Scientist: The site on this DUF2240 family protein from Methanosarcinales mixes nonpolar side chains with charged ones, so a partner has to cover greasy surface without stranding charges away from water.

The target is: MSEILFTAAMPFKRKGVDSMKENEFIMALSIDLNWFKPATARAFVRTAVEKGILSRETDMLKAQFNIEDVEIPIGFVPGTDSFEEINVFDQIIERIMVNTRDDKQSIIARINQKKNETGNLFTIEVLGILLAREYGIDVDDLIDRSYEELFRK

The starting minibinder, of 77 residues, is: MSPRRRRKWEQALRDLNEKGERSRRRVGLPEEELPPIEPDASQKELARYLEAVLRGLPPREAVEVNLFAAMKLLAVN

Backbone model:
């Protein structure tokens, strides 16, 4: 809990503002702080908005907390493993992208083709893991940490 | 369906059934009566069959059975 709050607060605290453009927030997390790749920063924003920590209006993000009340520990760096477990499909896609140098749309298209070929019986997460294994990419850590998201509910 | 593809499909269903039964036995679940499935089953019938195979499996085991099933069904095509 506190880690997501510290992460969300840092771009606002650095600029002394309580709202900023979404692209500016993403660049702060990815380039200025070098905490996340841009895709991971976008996934973080989606999670933070879903949890009510941030609000999104068009292209603006606004903090839903008092920025001055957040005391970020000296030397804080977010644990990417903990956050990556929250958004397992994106993590599967990114790992495939890094290991194959394919673009995101091509990988998603292959997953969708598998989904069609299997009659929509399996989740995109399961099919993404299957695709990763076909490339010889190890994703067992993602399975172990977030496998509840891999089931149909 | 061609005779060759029909044989592949029948083998895939046997492999899936055996995998599901083995996985359930390993975790101590009672053998579940699986619905009958024909090689020309509809997508709805296949979905029902797969849900029966997975019913009650712990999460890690269910993921592995899902991956096995997906692999086998893709190989028929």
């Amino acid at each position: 809990m506190s880690e997501i709050l510290f992460t969300a607060a840092m771009p606002f605290k650095r600029k002394g503002v309580d709202s900023m453009k979404e692209n500016e927030f993403i660049m702060a997390l990815s380039i200025d702080l070098n905490w996340f790749k841009p895709a991971t920063a976008r996934a973080f924003v989606r999670t933070a908005v879903e949890k009510g920590i941030l609000s999104r209006e068009t292209d603006m993000l606004k903090a839903q907390f008092n920025i001055e009340d957040v005391e970020i520990p000296i030397g804080f760096v977010p644990g990417t493993d903990s956050f990556e477990e929250i958004n397992v499909f994106d993590q599967i896609i990114e790992r495939i992208m890094v290991n194959t140098r394919d673009d995101k749309q091509s990988i998603i298209a292959r997953i969708n083709q598998k989904k069609n070929e299997t009659g929509n019986l399996f989740t995109i997460e399961v099919l993404g893991i299957l695709l990763a294994r076909e490339y010889g990419i190890d994703v067992d850590d993602l399975i172990d940490r977030s496998y509840e998201e891999l089931f149909r509910k | 369906m061609s005779p060759r593809r029909r044989r592949k499909w029948e083998q895939a269903l046997r492999d899936l059934n055996e995998k599901g039964e083995r996985s359930r036995r390993r975790v101590g679940l009672p053998e579940e009566e699986l619905p009958p499935i024909e090689p020309d089953a509809s997508q709805k019938e296949l979905a029902r069959y797969l849900e029966a195979v997975l019913r009650g499996l712990p999460p890690r085991e269910a993921v592995e059975v899902n991956l096995f099933a997906a692999m086998k069904l893709l190989a028929v095509n």

Colleague: All the structures and outcomes here are model-based predictions, untested by experiment. Each mutant is compared with the reference, the best binder so far.

Scientist: In V63M/L74F, the binder's Val63 starts against the target's Ile143, Leu150 and Phe151, and its Leu74 against the target's Lys114, Glu117 and Thr118. Is the effect on affinity enhancing, neutral or detrimental?

Colleague: Detrimental, by prediction. No reliable bound arrangement emerges. Either larger side chain might crowd the interface, but their effects cannot be separated.

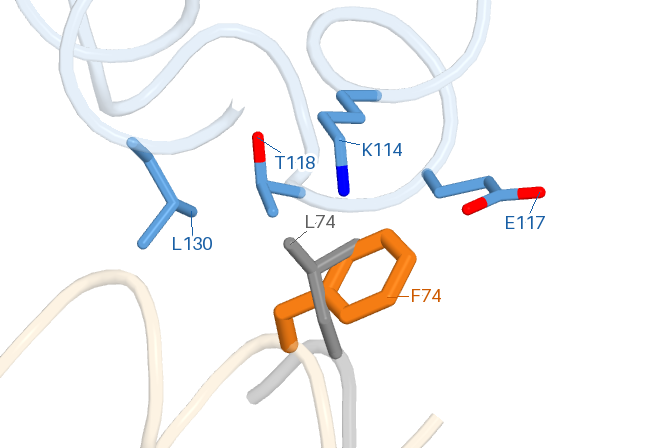
L74F near target Lys114, Glu117 and Thr118, with the old side chain gray, the new one orange and target residues blue. Each close-up shows one of several predicted models, with close polar atoms joined by dashes; the text goes by what most predictions agree on, which may be fewer bonds.

Scientist: A47G/L74F pairs the same Leu74 edit with one at Ala47, which grazes the target's Leu121. In your opinion, how does it bind beside the reference?

Colleague: Far more poorly, the model says, and its placement is uncertain. The shared phenylalanine is a suspect, though glycine may also loosen the binder's second helix.

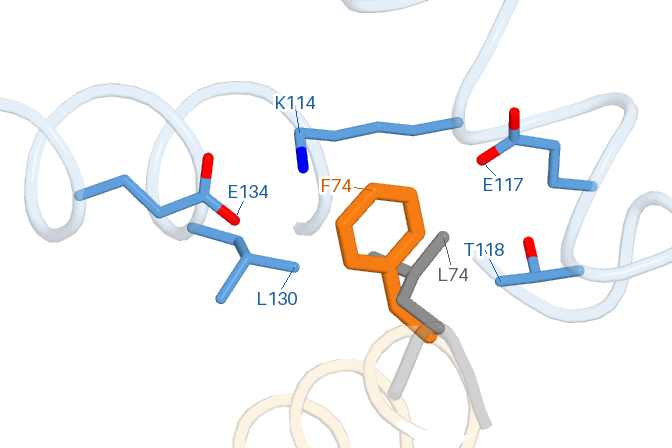
L74F with target Lys114, Glu117, Thr118, Leu130 and Glu134.

Scientist: The binder's Pro59, in its third helix, rests on the target's Tyr147. Does P59N strengthen or weaken the complex?

Colleague: It greatly weakens the predicted complex, leaving no dependable pose. Short, polar asparagine is probably a poor substitute for proline's nonpolar ring against tyrosine.

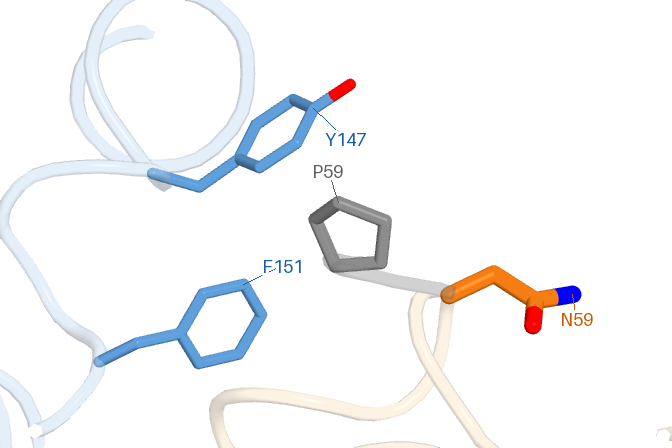
P59N laid onto the reference pose, beside target Tyr147 and Phe151.

Scientist: Q43Y/A47R alters the second helix, where Gln43 brushes the target's Thr118, Gly119 and Leu121, and Ala47 brushes that same leucine. How would you characterise its impact on the bound state?

Colleague: The modelled bound state is stabilised, and this mutant becomes the reference. Tyr43 settles against all three target residues, while Arg47 lies on Leu121 and hydrogen-bonds to the backbone of the target's Asn120. Fuller coverage of this loop probably helps, though neither edit can be credited alone.

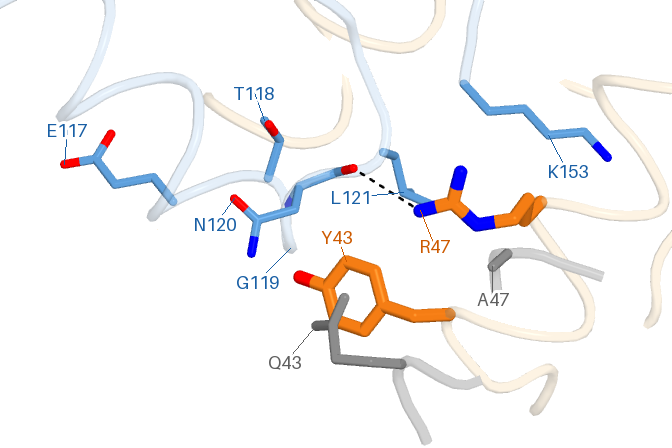
Q43Y/A47R beside target Thr118, Gly119, Asn120 and Leu121.

Scientist: Lys44, on the same binder helix, has no lasting contact with the target. How would K44E change the interaction?

Colleague: It likely wouldn't, by prediction, so the reference stays. Glutamate makes no lasting contact either, which may be why reversing the charge matters little.

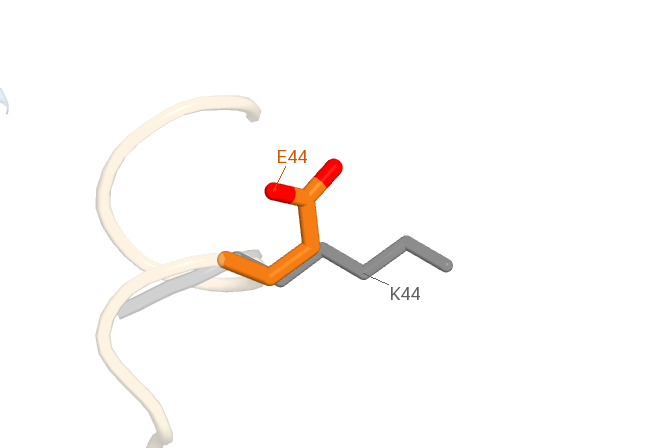
K44E, with no target residue near enough to draw.

Scientist: The binder's Leu46 leans on the target's Leu121. How does L46M affect the thermodynamic favourability of binding?

Colleague: The computed favourability goes down. Met46 still meets Leu121, as the binder's Leu50 now does, but Arg47 loses its packing there and Tyr43 leaves the target's Gly119. Flexible methionine may disturb how its neighbours fit the loop.

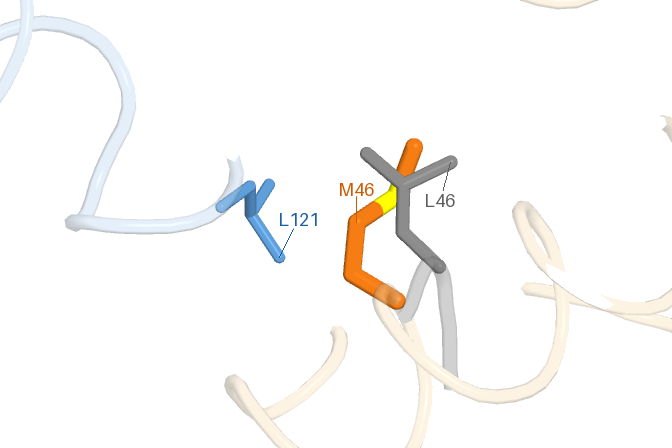
L46M beside target Leu121.

Scientist: A70S/L74Y changes Ala70, which sits on the target's Phe122, and Leu74, beside the target's Lys114, Glu117 and Thr118. How do you classify its effect on affinity?

Colleague: Strongly detrimental in the model, with no trustworthy pose. Burying serine's hydroxyl could be costly, as could making room for tyrosine.

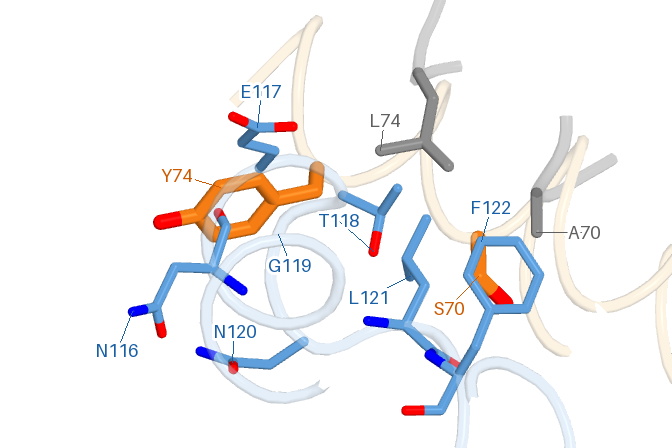
A70S/L74Y laid onto the reference pose, near target Glu117, Thr118 and Phe122.

Scientist: A70H changes only that alanine on the target's Phe122. Would you say it binds better than the reference, worse or comparably?

Colleague: It is predicted to bind far worse. The binder cannot be placed with confidence, suggesting that a space suited to a methyl group cannot take a polar ring.

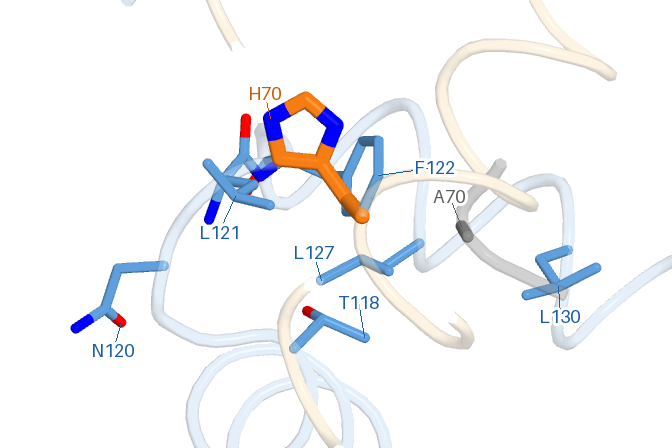
A70H laid onto the reference pose, near target Phe122, Leu127 and Leu130.

Scientist: In the reference, the binder's Leu54 touches the target's Phe151, and Val63 touches both that ring and the target's Ile143. Does L54E/V63I strengthen or weaken the complex?

Colleague: It weakens the computed complex severely, and no clear arrangement remains. A charge against phenylalanine is a plausible cause, but isoleucine's extra bulk may contribute.

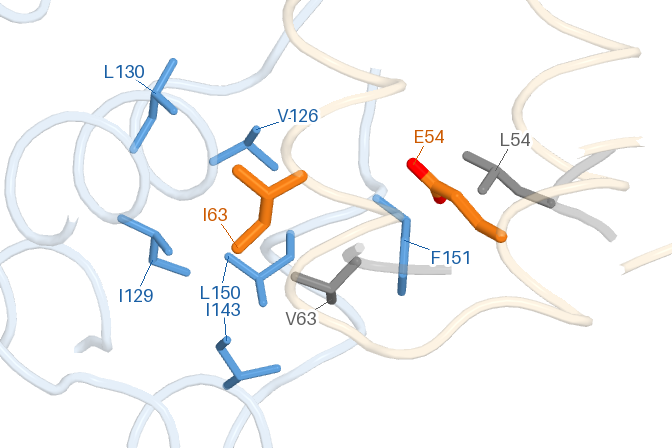
L54E/V63I laid onto the reference pose, near target Ile143, Leu150 and Phe151.

Scientist: V63F/E64Y replaces that valine along with Glu64, which forms a salt bridge with the target's Arg133. What happens to the bound state?

Colleague: It is greatly destabilised in the prediction, and the binder shifts. Phe63 meets the target's Glu125, Val126 and Ile129, while Tyr64 meets Ile143, Asp144 and Tyr147 and hydrogen-bonds to the Asp144 backbone. The binder's Asn66 gains a hydrogen bond to the target's Leu121 backbone, and Leu74 reaches the target's Phe122. However, the binder's Pro59, Arg60 and Ala69 lose Tyr147, Asp140 and Phe122 respectively. The two rings seem to force a fit whose new contacts do not repay the losses.

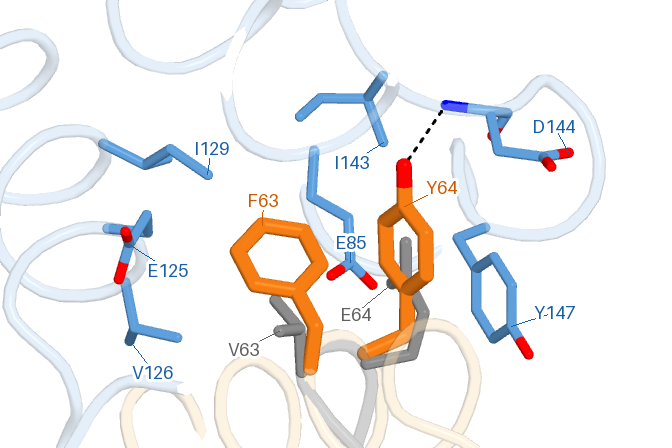
V63F/E64Y with the old binder laid onto the new pose, near target Val126, Ile129, Ile143 and Tyr147.

Scientist: The binder's Leu50 lies against the target's Phe122, and its Glu64 pairs with the target's Arg133. How would L50Y/E64L change the interaction?

Colleague: It would be expected to weaken it greatly, with no settled pose. Leucine cannot form the salt bridge, and tyrosine may crowd the target's loop.

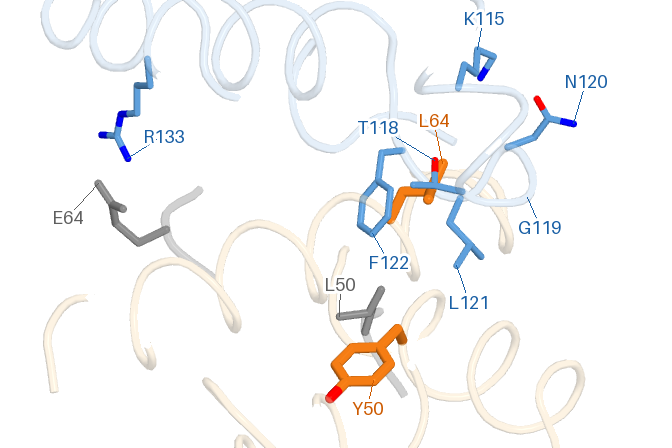
L50Y/E64L laid onto the reference pose, near target Leu121, Phe122 and Arg133.

Scientist: Met71, in the binder's third helix, only skims the target's Leu130. What does M71S do to the favourability of binding?

Colleague: The predicted favourability goes up, and this mutant becomes the reference. Ser71 also only skims Leu130, so the contacts do not explain the gain.

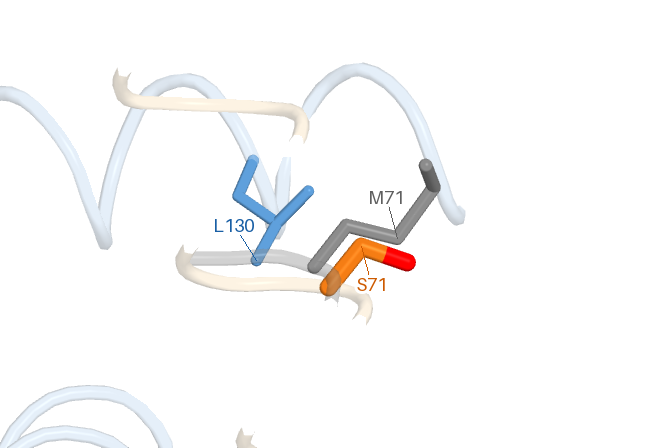
M71S beside target Leu130.

Scientist: R60Y/L74Y changes Leu74, still by the target's Lys114, Glu117 and Thr118, together with Arg60. That arginine forms salt bridges with the target's Asp140 and Asp144 and touches Ile143, though it sits near the like-charged Arg133. Enhancing, neutral or detrimental?

Colleague: Heavily detrimental to modelled affinity, and the pose is unresolved. Losing the salt bridges may outweigh any relief from repulsion, but Tyr74 could also be responsible.

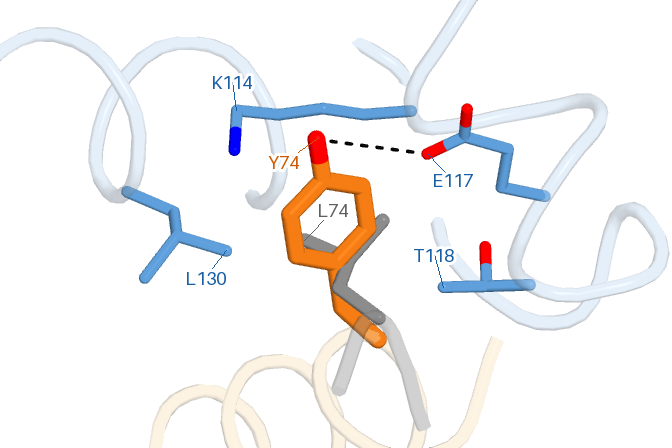
L74Y near target Lys114, Glu117, Thr118 and Leu130.

Scientist: N17R/R48E changes Asn17 in the first helix and Arg48 in the second, neither in steady contact with the target. What is your view of its binding against the reference?

Colleague: It is predicted to bind more poorly. Neither new residue engages the target steadily, so contacts offer no explanation.

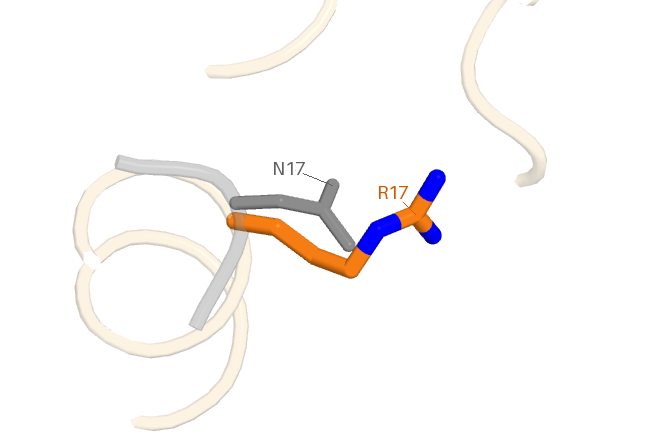
N17R, with no target residue near enough to draw.

Scientist: The binder's Leu67 nestles among the target's Val126, Ile129 and Leu130, and its terminal Asn77 hydrogen-bonds to the target's Glu117 backbone. Does L67H/N77E strengthen or weaken the complex?

Colleague: It weakens the modelled complex sharply, leaving no credible placement. Histidine probably suits the greasy patch poorly, and glutamate may be repelled by Glu117.

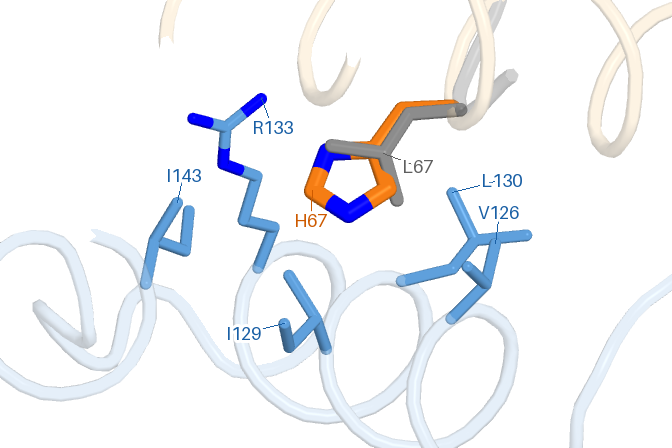
L67H laid onto the reference pose, near target Val126, Ile129 and Leu130.

Scientist: P59K replaces the proline resting on the target's Tyr147. How would you describe its impact on the bound state?

Colleague: The computed bound state is destabilised, although Lys59 keeps the contact with Tyr147. Its hydrocarbon stem may partly stand in for proline's ring, which would fit the larger loss with asparagine.

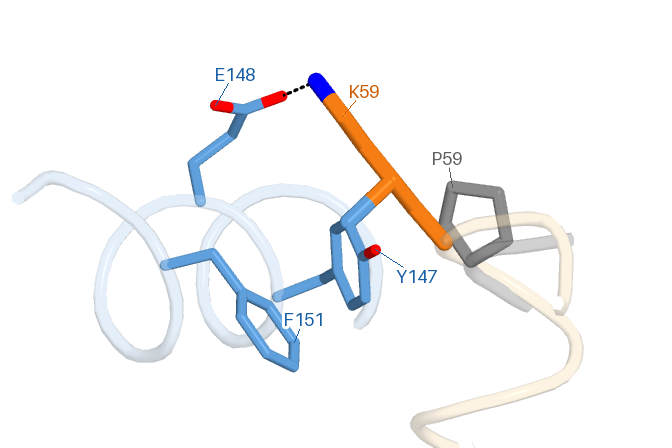
P59K beside target Tyr147, Glu148 and Phe151.

Scientist: L67Y alone changes the leucine among the target's Val126, Ile129 and Leu130. How would the interaction respond?

Colleague: It would weaken greatly, according to the model, with no convincing pose. Tyrosine is probably too large, and its tip too polar, for this aliphatic patch.

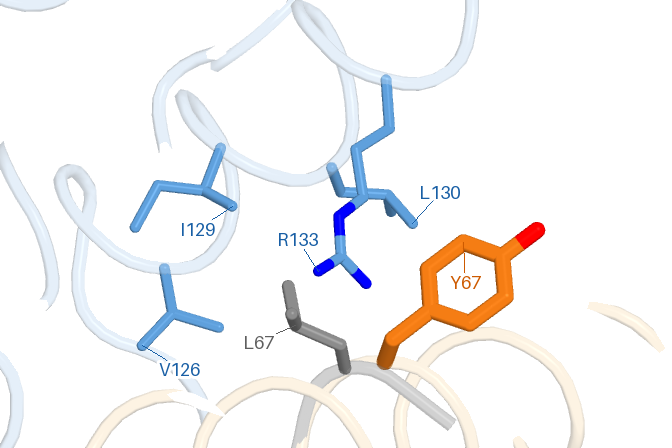
L67Y laid onto the reference pose, near target Val126, Ile129, Leu130 and Arg133.

Scientist: E64Q/A70Q replaces the glutamate paired with the target's Arg133 and the alanine on its Phe122. How is the favourability of binding affected?

Colleague: It falls steeply in the prediction, and the binder has no well-defined position. Gln64 gives up the charge pairing and Gln70 adds polar bulk, so either may contribute.

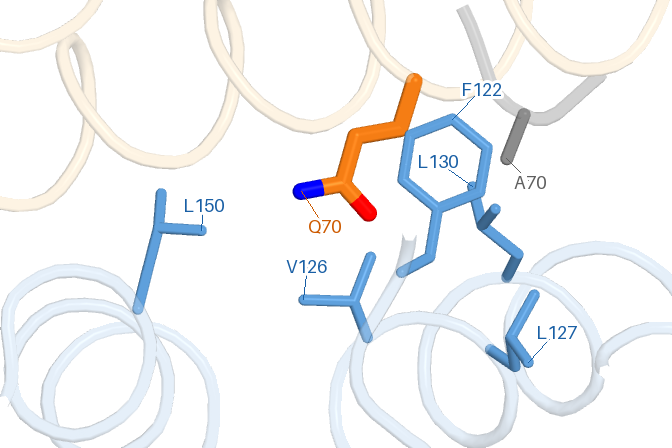
A70Q near target Phe122, Val126, Leu127 and Leu130.

Scientist: Which design is best overall?

Colleague: The one carrying Q43Y/A47R/M71S. It is predicted to bind far better than the start, with a confidently modelled interface.

Its sequence is: MSPRRRRKWEQALRDLNEKGERSRRRVGLPEEELPPIEPDASYKELRRYLEAVLRGLPPREAVEVNLFAASKLLAVN

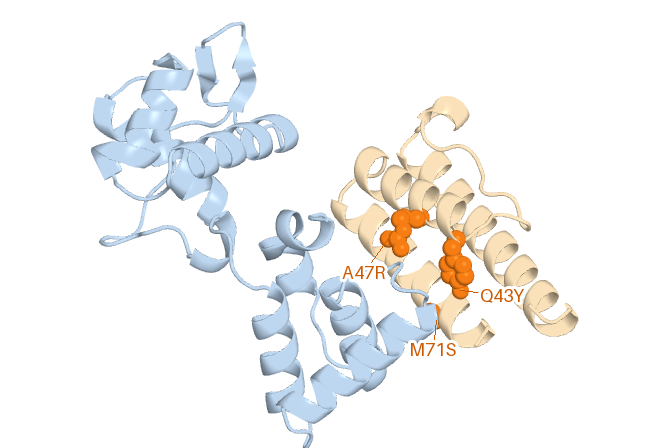
The whole final complex, with the target pale blue, the binder pale orange and side chains that differ from the start as orange spheres.

Scientist: So what does this target want from a binder?

Colleague: The predictions favor compact nonpolar side chains along the binder's third helix. Single edits support Pro59 on the target's Tyr147, Leu67 on its Val126, Ile129 and Leu130, and little Ala70 on its Phe122. The binder's Leu50, Leu54, Val63, Ala69, Leu73 and Leu74 extend that packing, while Arg60 and Glu64 meet opposite charges on the target, though no mutant isolates their roles.

On the second helix, the predictions favor keeping Leu46, with Tyr43 and Arg47 together covering the target's loop around Leu121. They also prefer serine to methionine at binder position 71, for unclear reasons. They disfavor bulky or polar replacements in the close-packed face, and every mutant that removes a salt-bridging residue or puts a ring at position 74 fares worse, though always alongside another edit.